Substitutions in a minibinder against streptococcal SecB

The target is the preprotein translocase subunit SecB from Streptococcus.

Target sequence: MDDYRAKITFSNYMVTELHYEQNSNYDFDAEKLDVDFNIKSKVQISQTNAAVSLSVICGREDNSECPFIIRVSLMGIFEYEGNIKSEEAKSLLTTNAIAILFPYLRSLVSDISGKSNIYPQYRLPLINVVAMLKENDDIEVIDIDE

Starting binder: HFDFELKFKVEGGSNVPAEEIAADFAQQFEFLYENYLKKAKSEKELEEVEEIRESFKQFIESFKKKMIQ

A model of the two together, with the target as the first chain:
């Protein structure tokens, strides 16, 4: 029997934070919009499921070329069977879960930024989100059932 | 080892732009595939990576069937 085969099921996600505010320090004479973003993830692993959070902050209040601040967080529930205790299996769960959640996060950012009725809709770029999070060490993994 | 199967279980009441989400899935999964392919060092691991890619396609098709009609 192959103990490395893991079957991962995505059930659904929930939005845990949805926030939009205008940046009072924005210079309306700015020639271009400059909206940076920072994404992070938290993965809580139990014996049969994982709760995976993906969060983004778009914009910074101290940037006069940034018209708004957006914060979006969501949490997905992933069910699995097989041997998830190995670090390889946990890594696969983490990477796949984040890749599944990013499209939803991106959609939410686009949707809420479009509500400003004054600024162009903001869209997170189609980045390799897993690679970026790993390079930045922005994935926190918590094993609940040690 | 790269052996896993990914499934999508649809719950009612989802309010998402399903076509855009499906396209984004495809791009994210291509990024994962490229990374797994770079790490594969044996013929067995290459076969496992291709099975993973097939499971990604099945995940997207299952999502489309349930969300787009």
């Amino acid at each position: 029997m192959d103990d490395y085969r893991a079957k991962i099921t995505f059930s659904n996600y929930m939005v845990t934070e949805l926030h939009y505010e205008q940046n009072s320090n924005y210079d309306f004479d700015a020639e271009k919009l400059d909206v940076d973003f920072n994404i992070k993830s938290k993965v809580q692993i139990s014996q049969t499921n994982a709760a995976v959070s993906l969060s983004v902050i778009c914009g910074r209040e101290d940037n006069s070329e940034c018209p708004f601040i957006i914060r979006v967080s969501l949490m997905g529930i992933f069910e699995y069977e097989g041997n998830i205790k190995s670090e390889e299996a946990k890594s696969l769960l983490t990477t796949n879960a984040i890749a599944i959640l990013f499209p939803y996060l991106r959609s939410l950012v686009s949707d809420i930024s479009g509500k400003s009725n004054i600024y162009p809709q903001y869209r997170l770029p189609l980045i390799n989100v897993v690679a970026m999070l790993k390079e930045n060490d922005d994935i926190e993994v918590i094993d609940i059932d040690e | 080892h790269f052996d896993f199967e990914l499934k999508f279980k649809v719950e009612g009441g989802s309010n998402v732009p399903a076509e855009e989400i499906a396209a984004d899935f495809a791009q994210q999964f291509e990024f994962l595939y490229e990374n797994y392919l770079k790490k594969a060092k044996s013929e067995k691991e290459l076969e496992e990576v291709e099975e993973i890619r097939e499971s990604f396609k099945q995940f997207i098709e299952s999502f489309k069937k349930k969300m787009i009609q």

All structures and binding effects described here are computed predictions that only experiments could confirm.

The first design combines Lys9Leu and Phe31Asn. In the starting binder, Lys9 makes a backbone hydrogen bond to target Phe10, while Phe31, in the first helix, rests against target Ile127 and Asn128. The design is predicted to bind far more weakly. No reliable bound arrangement emerges, so the cause is uncertain, although a small polar asparagine would be a poor replacement for a packed aromatic ring.

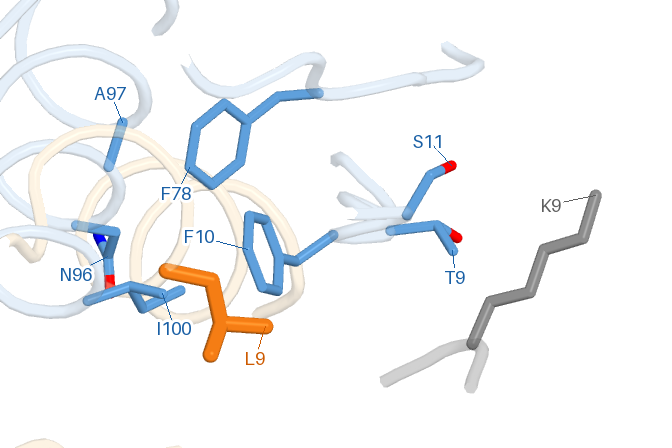
Lys9Leu laid onto the starting pose, with the old side chain gray, the new one orange and target residues, including Thr9 and Phe10, blue. Here and below, any dashes link polar atoms that lie close in one sampled model; the discussion ignores those that don't recur across predictions.

The starting binder remains the parent, the best design so far, and next receives Ile21His and Phe29Leu in its first helix. Ile21 touches target Pro103 and Tyr104, and Phe29 touches target Ile100. Predicted binding is much weaker. Histidine keeps both neighbours, but leucine has no stable partner on the target. Added polarity and lost coverage could each be costly on this hydrophobic surface.

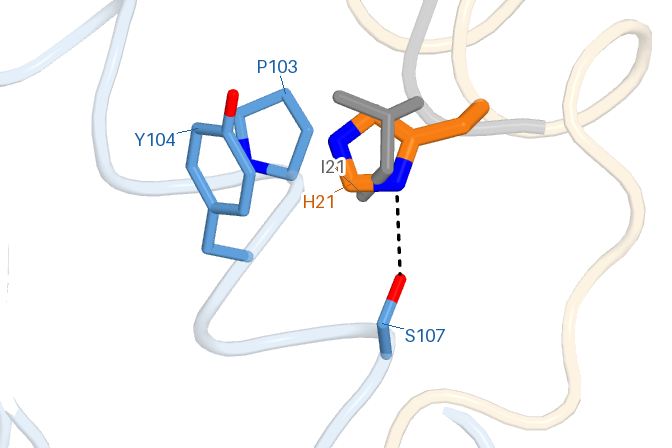
Ile21His beside target Pro103, Tyr104 and Ser107.

Asp3Phe and Lys7Ile alter the binder's opening loop and strand. Asp3 forms a salt bridge with target Arg5 and a backbone bond with target Ala6, but lies near the like-charged target Asp2. Lys7 pairs with the backbone of target Ile8 and Phe10 and touches target Thr9. This design is predicted to bind more tightly and becomes the parent. Phe3 lies against target Arg5, while Ile7 keeps the strand pairing and adds contact with target Lys7. Relief of charge repulsion may help, as may isoleucine's preference for strands.

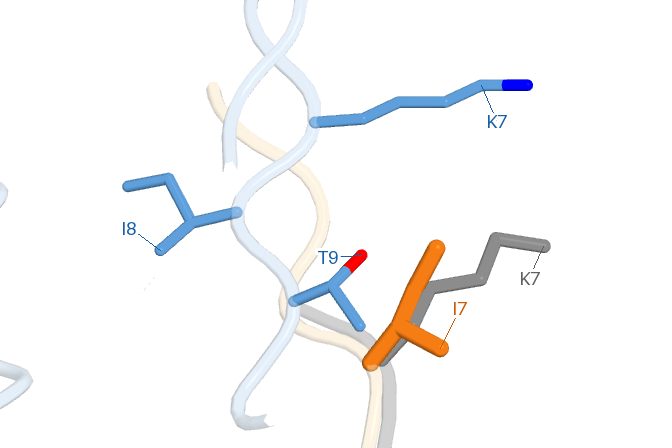
Binder Lys7Ile opposite target Lys7, Ile8 and Thr9.

Phe8Asn and Phe59Gln exchange two aromatic rings for amides. Phe8 in the strand and Phe59 in the second helix both meet target Phe10, and Phe59 also reaches target Ile100. The pair weakens predicted binding. Asn8 only grazes target Tyr104, and Gln59 makes no lasting contact, suggesting that a hydrophobic cluster shared by the two proteins has come apart.

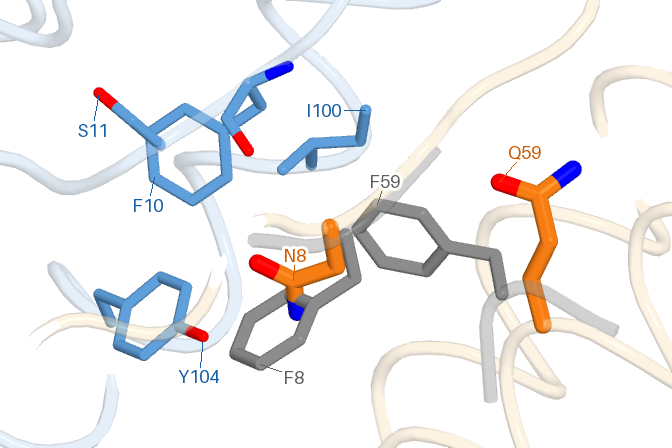
Phe8Asn and Phe59Gln near target Phe10, Ile100 and Tyr104.

His1Trp and Glu20Gln act at the margins, where the terminal His1 touches target Asp2 and the helical Glu20 brushes target Arg123. Predicted binding is essentially unchanged, and the parent stays. Trp1 finds no settled partner, while Gln20 skims target Arg106 and Arg123. A large ring probably offers little without a surface to bury it against.

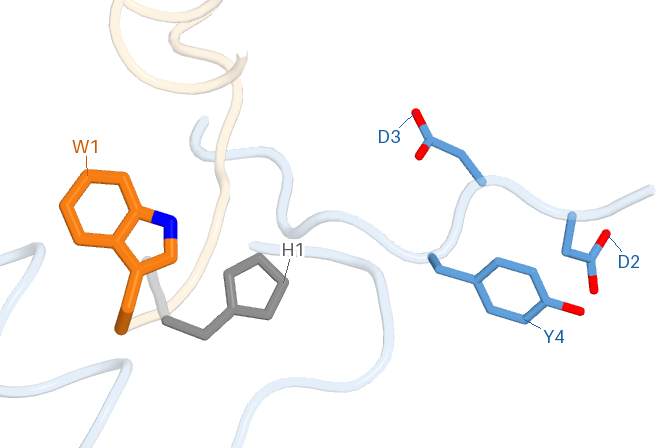
His1Trp near target Asp2, Asp3 and Tyr4.

The next design carries Phe2Tyr and Phe59Leu. Phe2, in the opening loop, touches target Leu92, and Phe59 spans target Phe10 and Ile100. It is predicted to bind more weakly than the parent. Tyr2 gains a hydrogen bond to target Glu88 and contacts with target Ala6 and Ile84, but Leu59 loses hold of both partners. The loss in the hydrophobic cluster plausibly outweighs any gain in the loop.

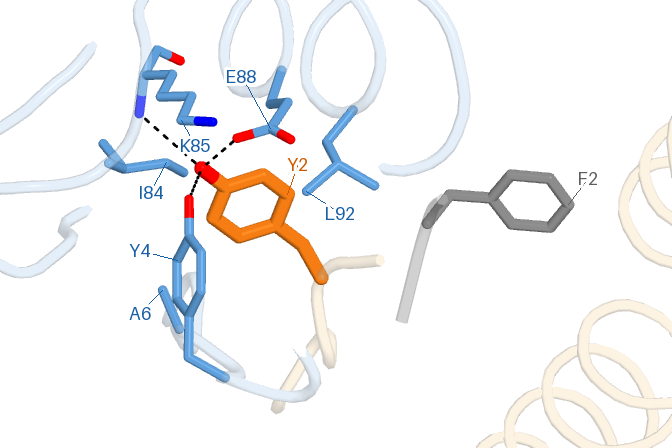
Phe2Tyr near target Ile84, Glu88 and Leu92, with the parent laid onto the new pose.

Glu5Leu and Leu6Met change adjacent strand positions. Glu5 pairs with the backbone of target Ala6 and Ile8, and Leu6 meets target Ile8 and Ile100. The design is predicted to bind about as tightly as the parent and is not kept. Leu5 preserves the pairing and touches target Arg5 and Lys7, while Met6 contacts target Ile8 and Asn96. With the backbone bonds intact, these side chains appear to be tolerated.

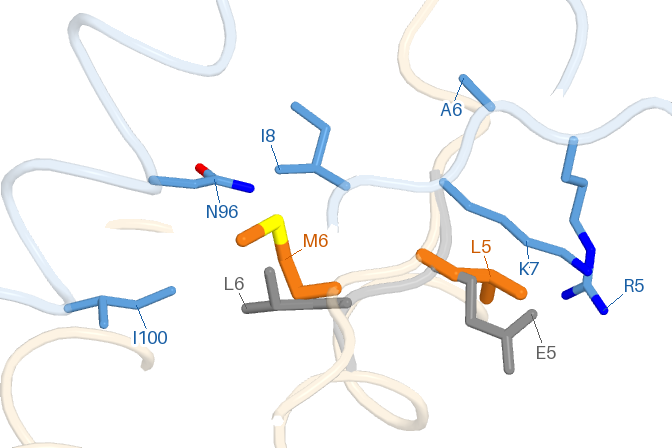
Glu5Leu and Leu6Met among target Arg5, Lys7, Ile8 and Asn96.

His1Arg and Val10Ile both fall in loops. His1 touches target Asp2, while Val10 contacts target Phe10, Asn12 and Tyr13 and makes a backbone bond to the first of these. Predicted binding hardly moves, so the parent is retained. Arg1 only brushes target Tyr4. Ile10 lacks the backbone bond but still meets target Phe10 and Tyr13, which may be enough for so conservative an exchange.

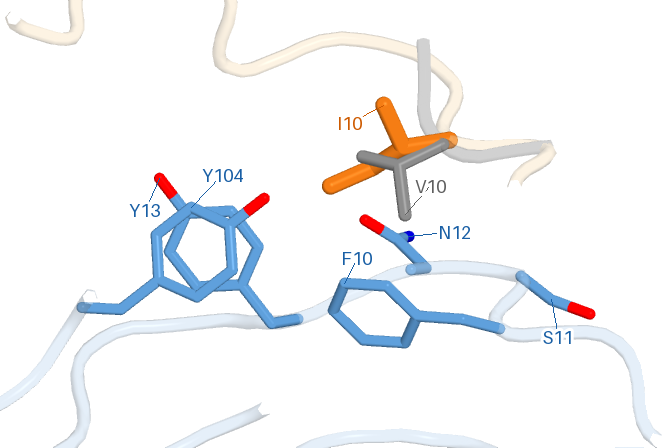
Val10Ile beside target Phe10, Asn12 and Tyr13.

Val10Tyr places a ring at that same loop position, and Phe31Asn removes the one lying against target Ile127 and Asn128. Predicted binding falls sharply. The complex cannot be modelled with confidence, leaving no new contacts to interpret. Both designs containing Phe31Asn behave this way, which points to that substitution, although it is never tested alone.

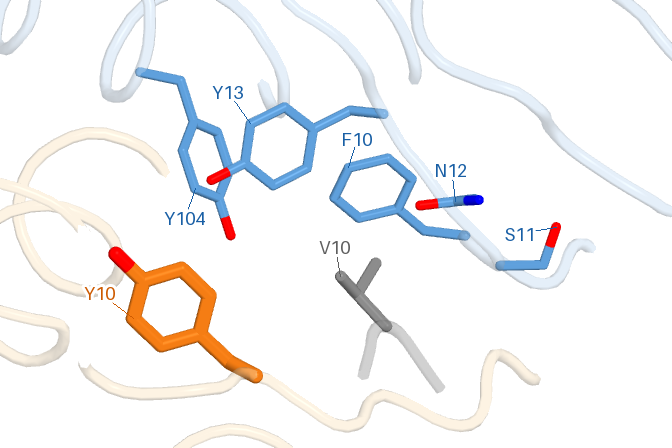
Val10Tyr laid onto the parent's pose, near target Phe10, Asn12 and Tyr13.

Phe2Tyr returns, now with Gln27Ile. Phe2 touches target Leu92, whereas Gln27, in the first helix, has no regular partner. The design is predicted to bind more tightly, and both substitutions pass into the new parent. Ile27 meets target Leu126 and Tyr2 meets target Ala89, while binder Phe4 gains target Ile84, Ala89 and Leu93. A wider hydrophobic face on the helix and a better-seated loop are both plausible causes.

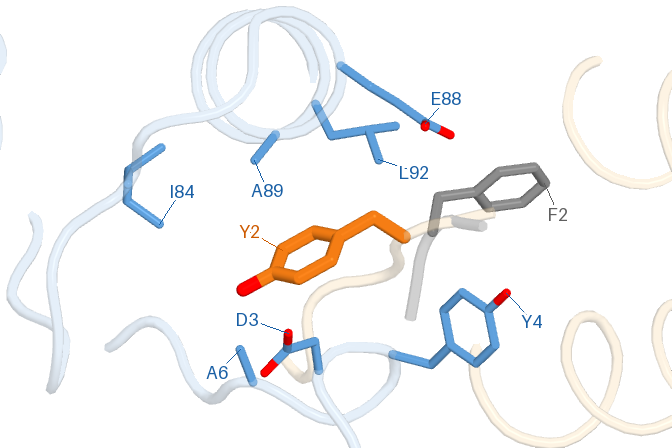
Phe2Tyr near target Glu88, Ala89 and Leu92.

Glu5Asp shortens one strand residue, and Ile7Lys restores the original lysine at another. Both Glu5 and Ile7 pair with the target strand and touch target Lys7. This variant is predicted to bind more weakly. The backbone bonds survive, but binder Lys7 no longer touches target Lys7, and the opening loop loses contacts. Repulsion between the lysines and aspartate's low strand propensity may both contribute.

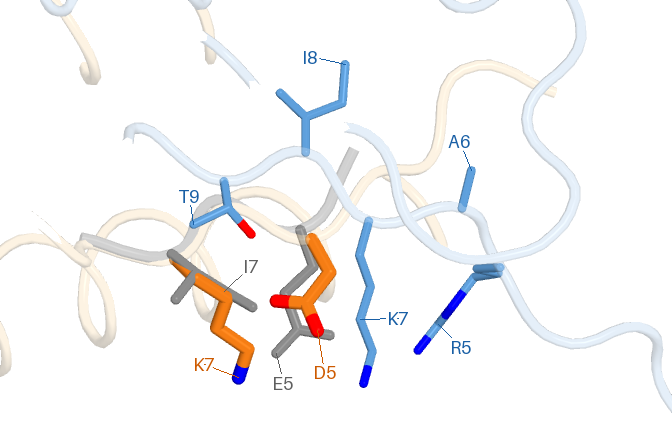
Binder Ile7Lys and Glu5Asp opposite target Arg5, Lys7 and Thr9.

Leu32Phe and Phe59Tyr enlarge a residue in each helix. Leu32 sits against target Asn96 and Ala99, and Phe59 against target Phe10 and Ile100. The result is a large drop in predicted binding. Phe32 adds target Thr95 and Val130, but Tyr59 loses target Phe10, and binder Phe4 loses target Ile8 and Ala89. The hydroxyl may be unwelcome in the hydrophobic cluster, or the bulk at position 32 may displace the binder.

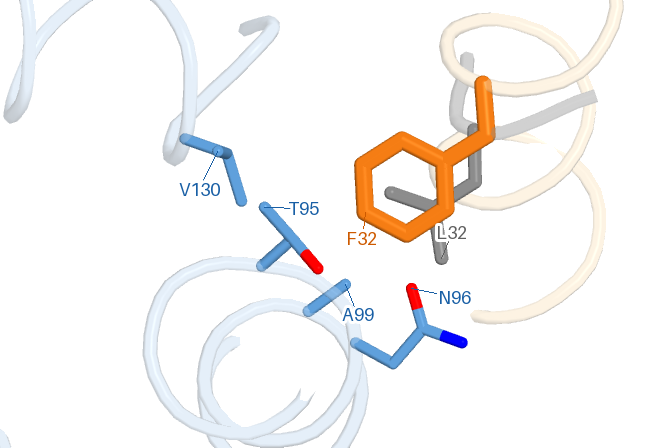
Leu32Phe among target Thr95, Asn96, Ala99 and Val130.

Glu5Arg and Ile52Arg introduce two positive side chains. Glu5 lies against target Lys7, and Ile52, in the second helix, just reaches target Arg5. Binding is predicted to weaken. Binder Arg5 keeps its backbone bonds but loses contact with target Lys7, and Arg52 only skims target Leu92. Extra positive charge probably suits this basic stretch of the target poorly.

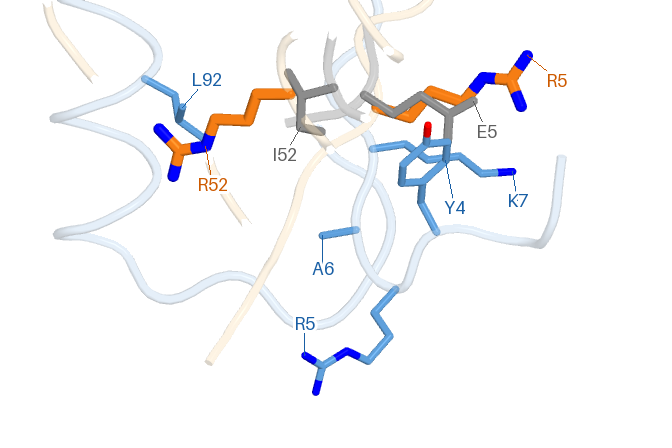
Glu5Arg and Ile52Arg near target Arg5, Lys7 and Leu92.

Asp24Ala and Phe25Tyr sit together in the first helix. Asp24 touches target Pro103 and forms a salt bridge with target Arg106, while Phe25 covers target Ile100, Pro103 and Tyr104. The design is predicted to bind much more weakly. Ala24 loses the salt bridge, and Tyr25 adds hydrogen bonds to target Tyr104 and the backbone of target Ile100. These may not repay the lost charge pair or the cost of burying a hydroxyl.

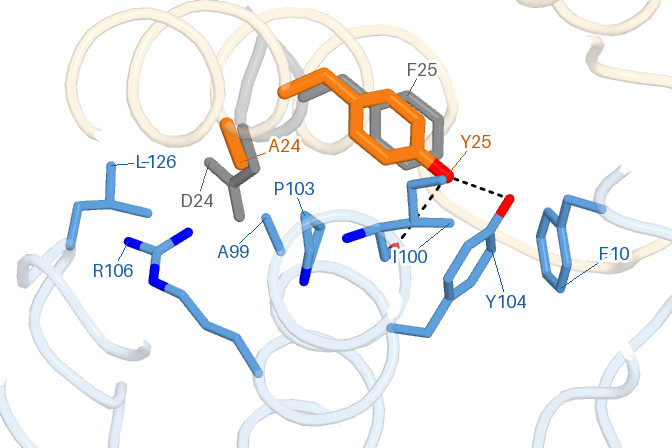
Phe25Tyr and Asp24Ala beside target Ile100, Pro103, Tyr104 and Arg106.

Phe25Val shrinks the same aromatic residue, while Gln28Tyr enlarges its neighbour one turn along. Gln28 contacts target Ala99, Phe102 and Pro103 and hydrogen bonds to the backbone of target Ile127. Far weaker binding is predicted. Without a trustworthy pose the explanation is conjecture, but valine could leave a cavity, and tyrosine could crowd a site fitted to an amide.

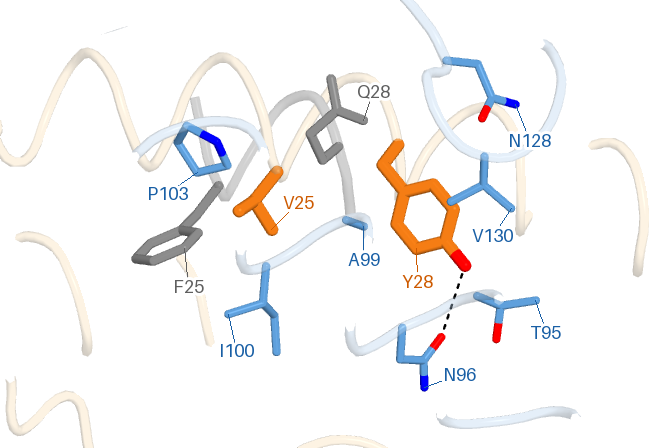
Gln28Tyr and Phe25Val with target Ala99, Ile100 and Pro103.

Glu5Leu is next paired with Phe59Ile. Glu5 bonds to the backbone of target Ala6 and Ile8, and Phe59 bridges target Phe10 and Ile100. Predicted binding is greatly reduced. Leu5 now only grazes the target strand, and Ile59 makes no persistent contact. Because Glu5Leu is tolerated alongside Leu6Met in an earlier parent, the missing ring is the likelier cause.

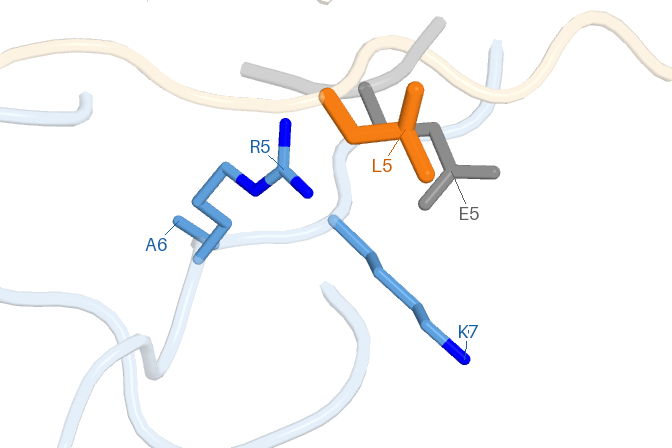
Glu5Leu opposite target Arg5, Ala6 and Lys7.

Leu6Met and Asp24Gln replace a strand residue touching target Asn96 and the salt-bridge partner of target Arg106. The design is predicted to bind far more weakly than the parent. Met6 adds target Ile8, and Gln24 hydrogen bonds to target Arg106, while binder Val10 loses its backbone bond. Given the earlier tolerance of methionine, a neutral hydrogen bond seems an inadequate substitute for the charge pair.

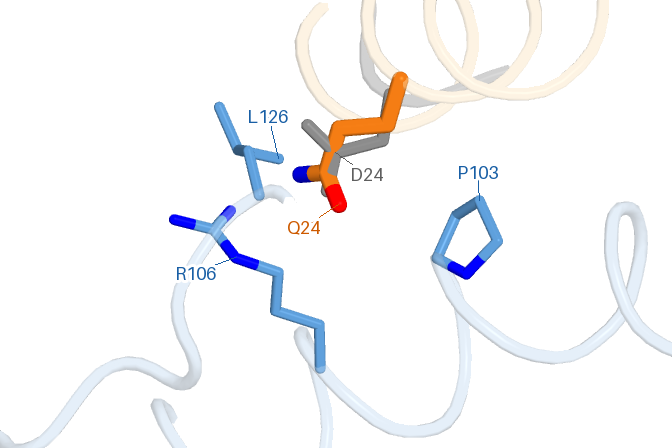
Asp24Gln beside target Pro103, Arg106 and Leu126.

Ile7Leu and Ile21Trp replace two isoleucines. Ile7 pairs with the target strand and touches its Lys7 and Thr9, while Ile21 meets target Tyr104 and Ser107. Together they weaken predicted binding severely. Leu7 loses its backbone bonds, and Trp21 reaches target Ile100, Pro103 and Tyr104. The bulky indole may shift the binder, and leucine, unbranched at its beta carbon, may support the strand less well.

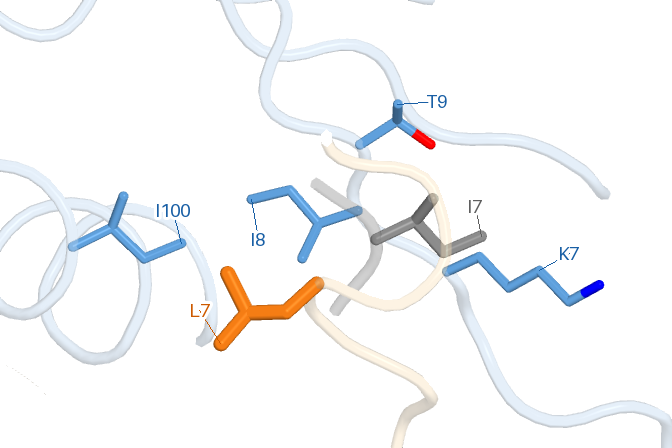
Ile7Leu near target Lys7, Ile8 and Thr9.

Leu6Phe and Asp24Phe put rings where Leu6 touches target Asn96 and Asp24 pairs with target Arg106. Binding is predicted to be much weaker. Phe6 gains neighbours including target Ile8, Phe78 and Ile100, while Phe24 lies against target Pro103, Arg106 and Leu126 without a salt bridge. As with the other replacements of Asp24, the missing charge is a likely cause, though crowding by Phe6 cannot be excluded.

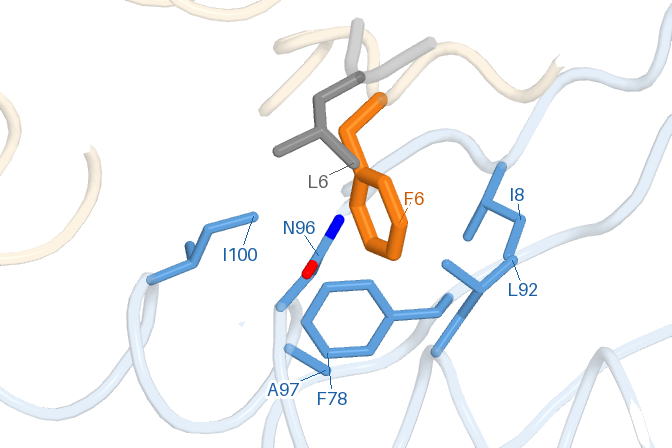
Leu6Phe among target Ile8, Phe78, Leu92 and Ile100.

The best design overall carries Phe2Tyr, Asp3Phe, Lys7Ile and Gln27Ile. It is predicted to bind more tightly than the starting binder, with a confidently modelled interface.

Final binder: HYFFELIFKVEGGSNVPAEEIAADFAIQFEFLYENYLKKAKSEKELEEVEEIRESFKQFIESFKKKMIQ

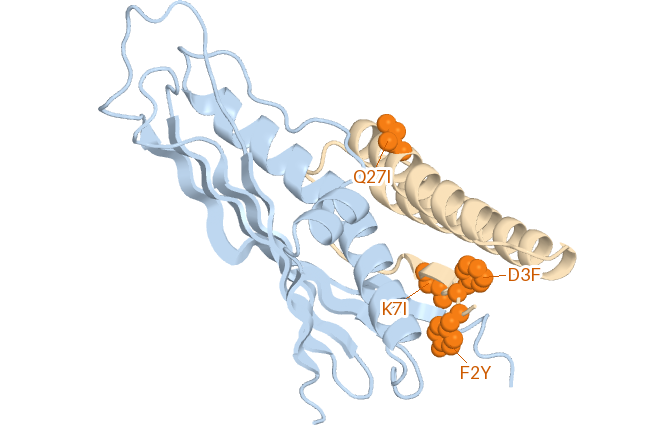
The final complex, with the target pale blue, the binder pale orange and the substituted side chains as orange spheres.

The predictions favor a binder that pairs a strand with target residues Ala6 to Phe10 and covers the adjoining hydrophobic surface with a helix. In and before the binder's strand, they favor beta-branched isoleucine at position 7 and aromatic rings at 2, 3, 4 and 8. Binder Phe25, Phe29 and Phe59 gather around target Ile100, while Ile27 and Phe31 cover the target loop from Leu126 to Asn128. Within this nonpolar face, binder Asp24 supplies a negative charge for target Arg106, and Gln28 an amide for the backbone of target Ile127.

The predictions disfavor neutralizing binder Asp24, replacing Phe25, Phe31 or Phe59 (even with tyrosine, where tried), enlarging Ile21 or Leu32, and placing positive charge opposite target Arg5 and Lys7. Binder positions 1 and 20 appear permissive. Since every substitution arrives with a partner, these preferences remain inferences, but added contacts repeatedly fail to rescue predicted binding once the aromatic cluster or the salt bridge to target Arg106 is disturbed.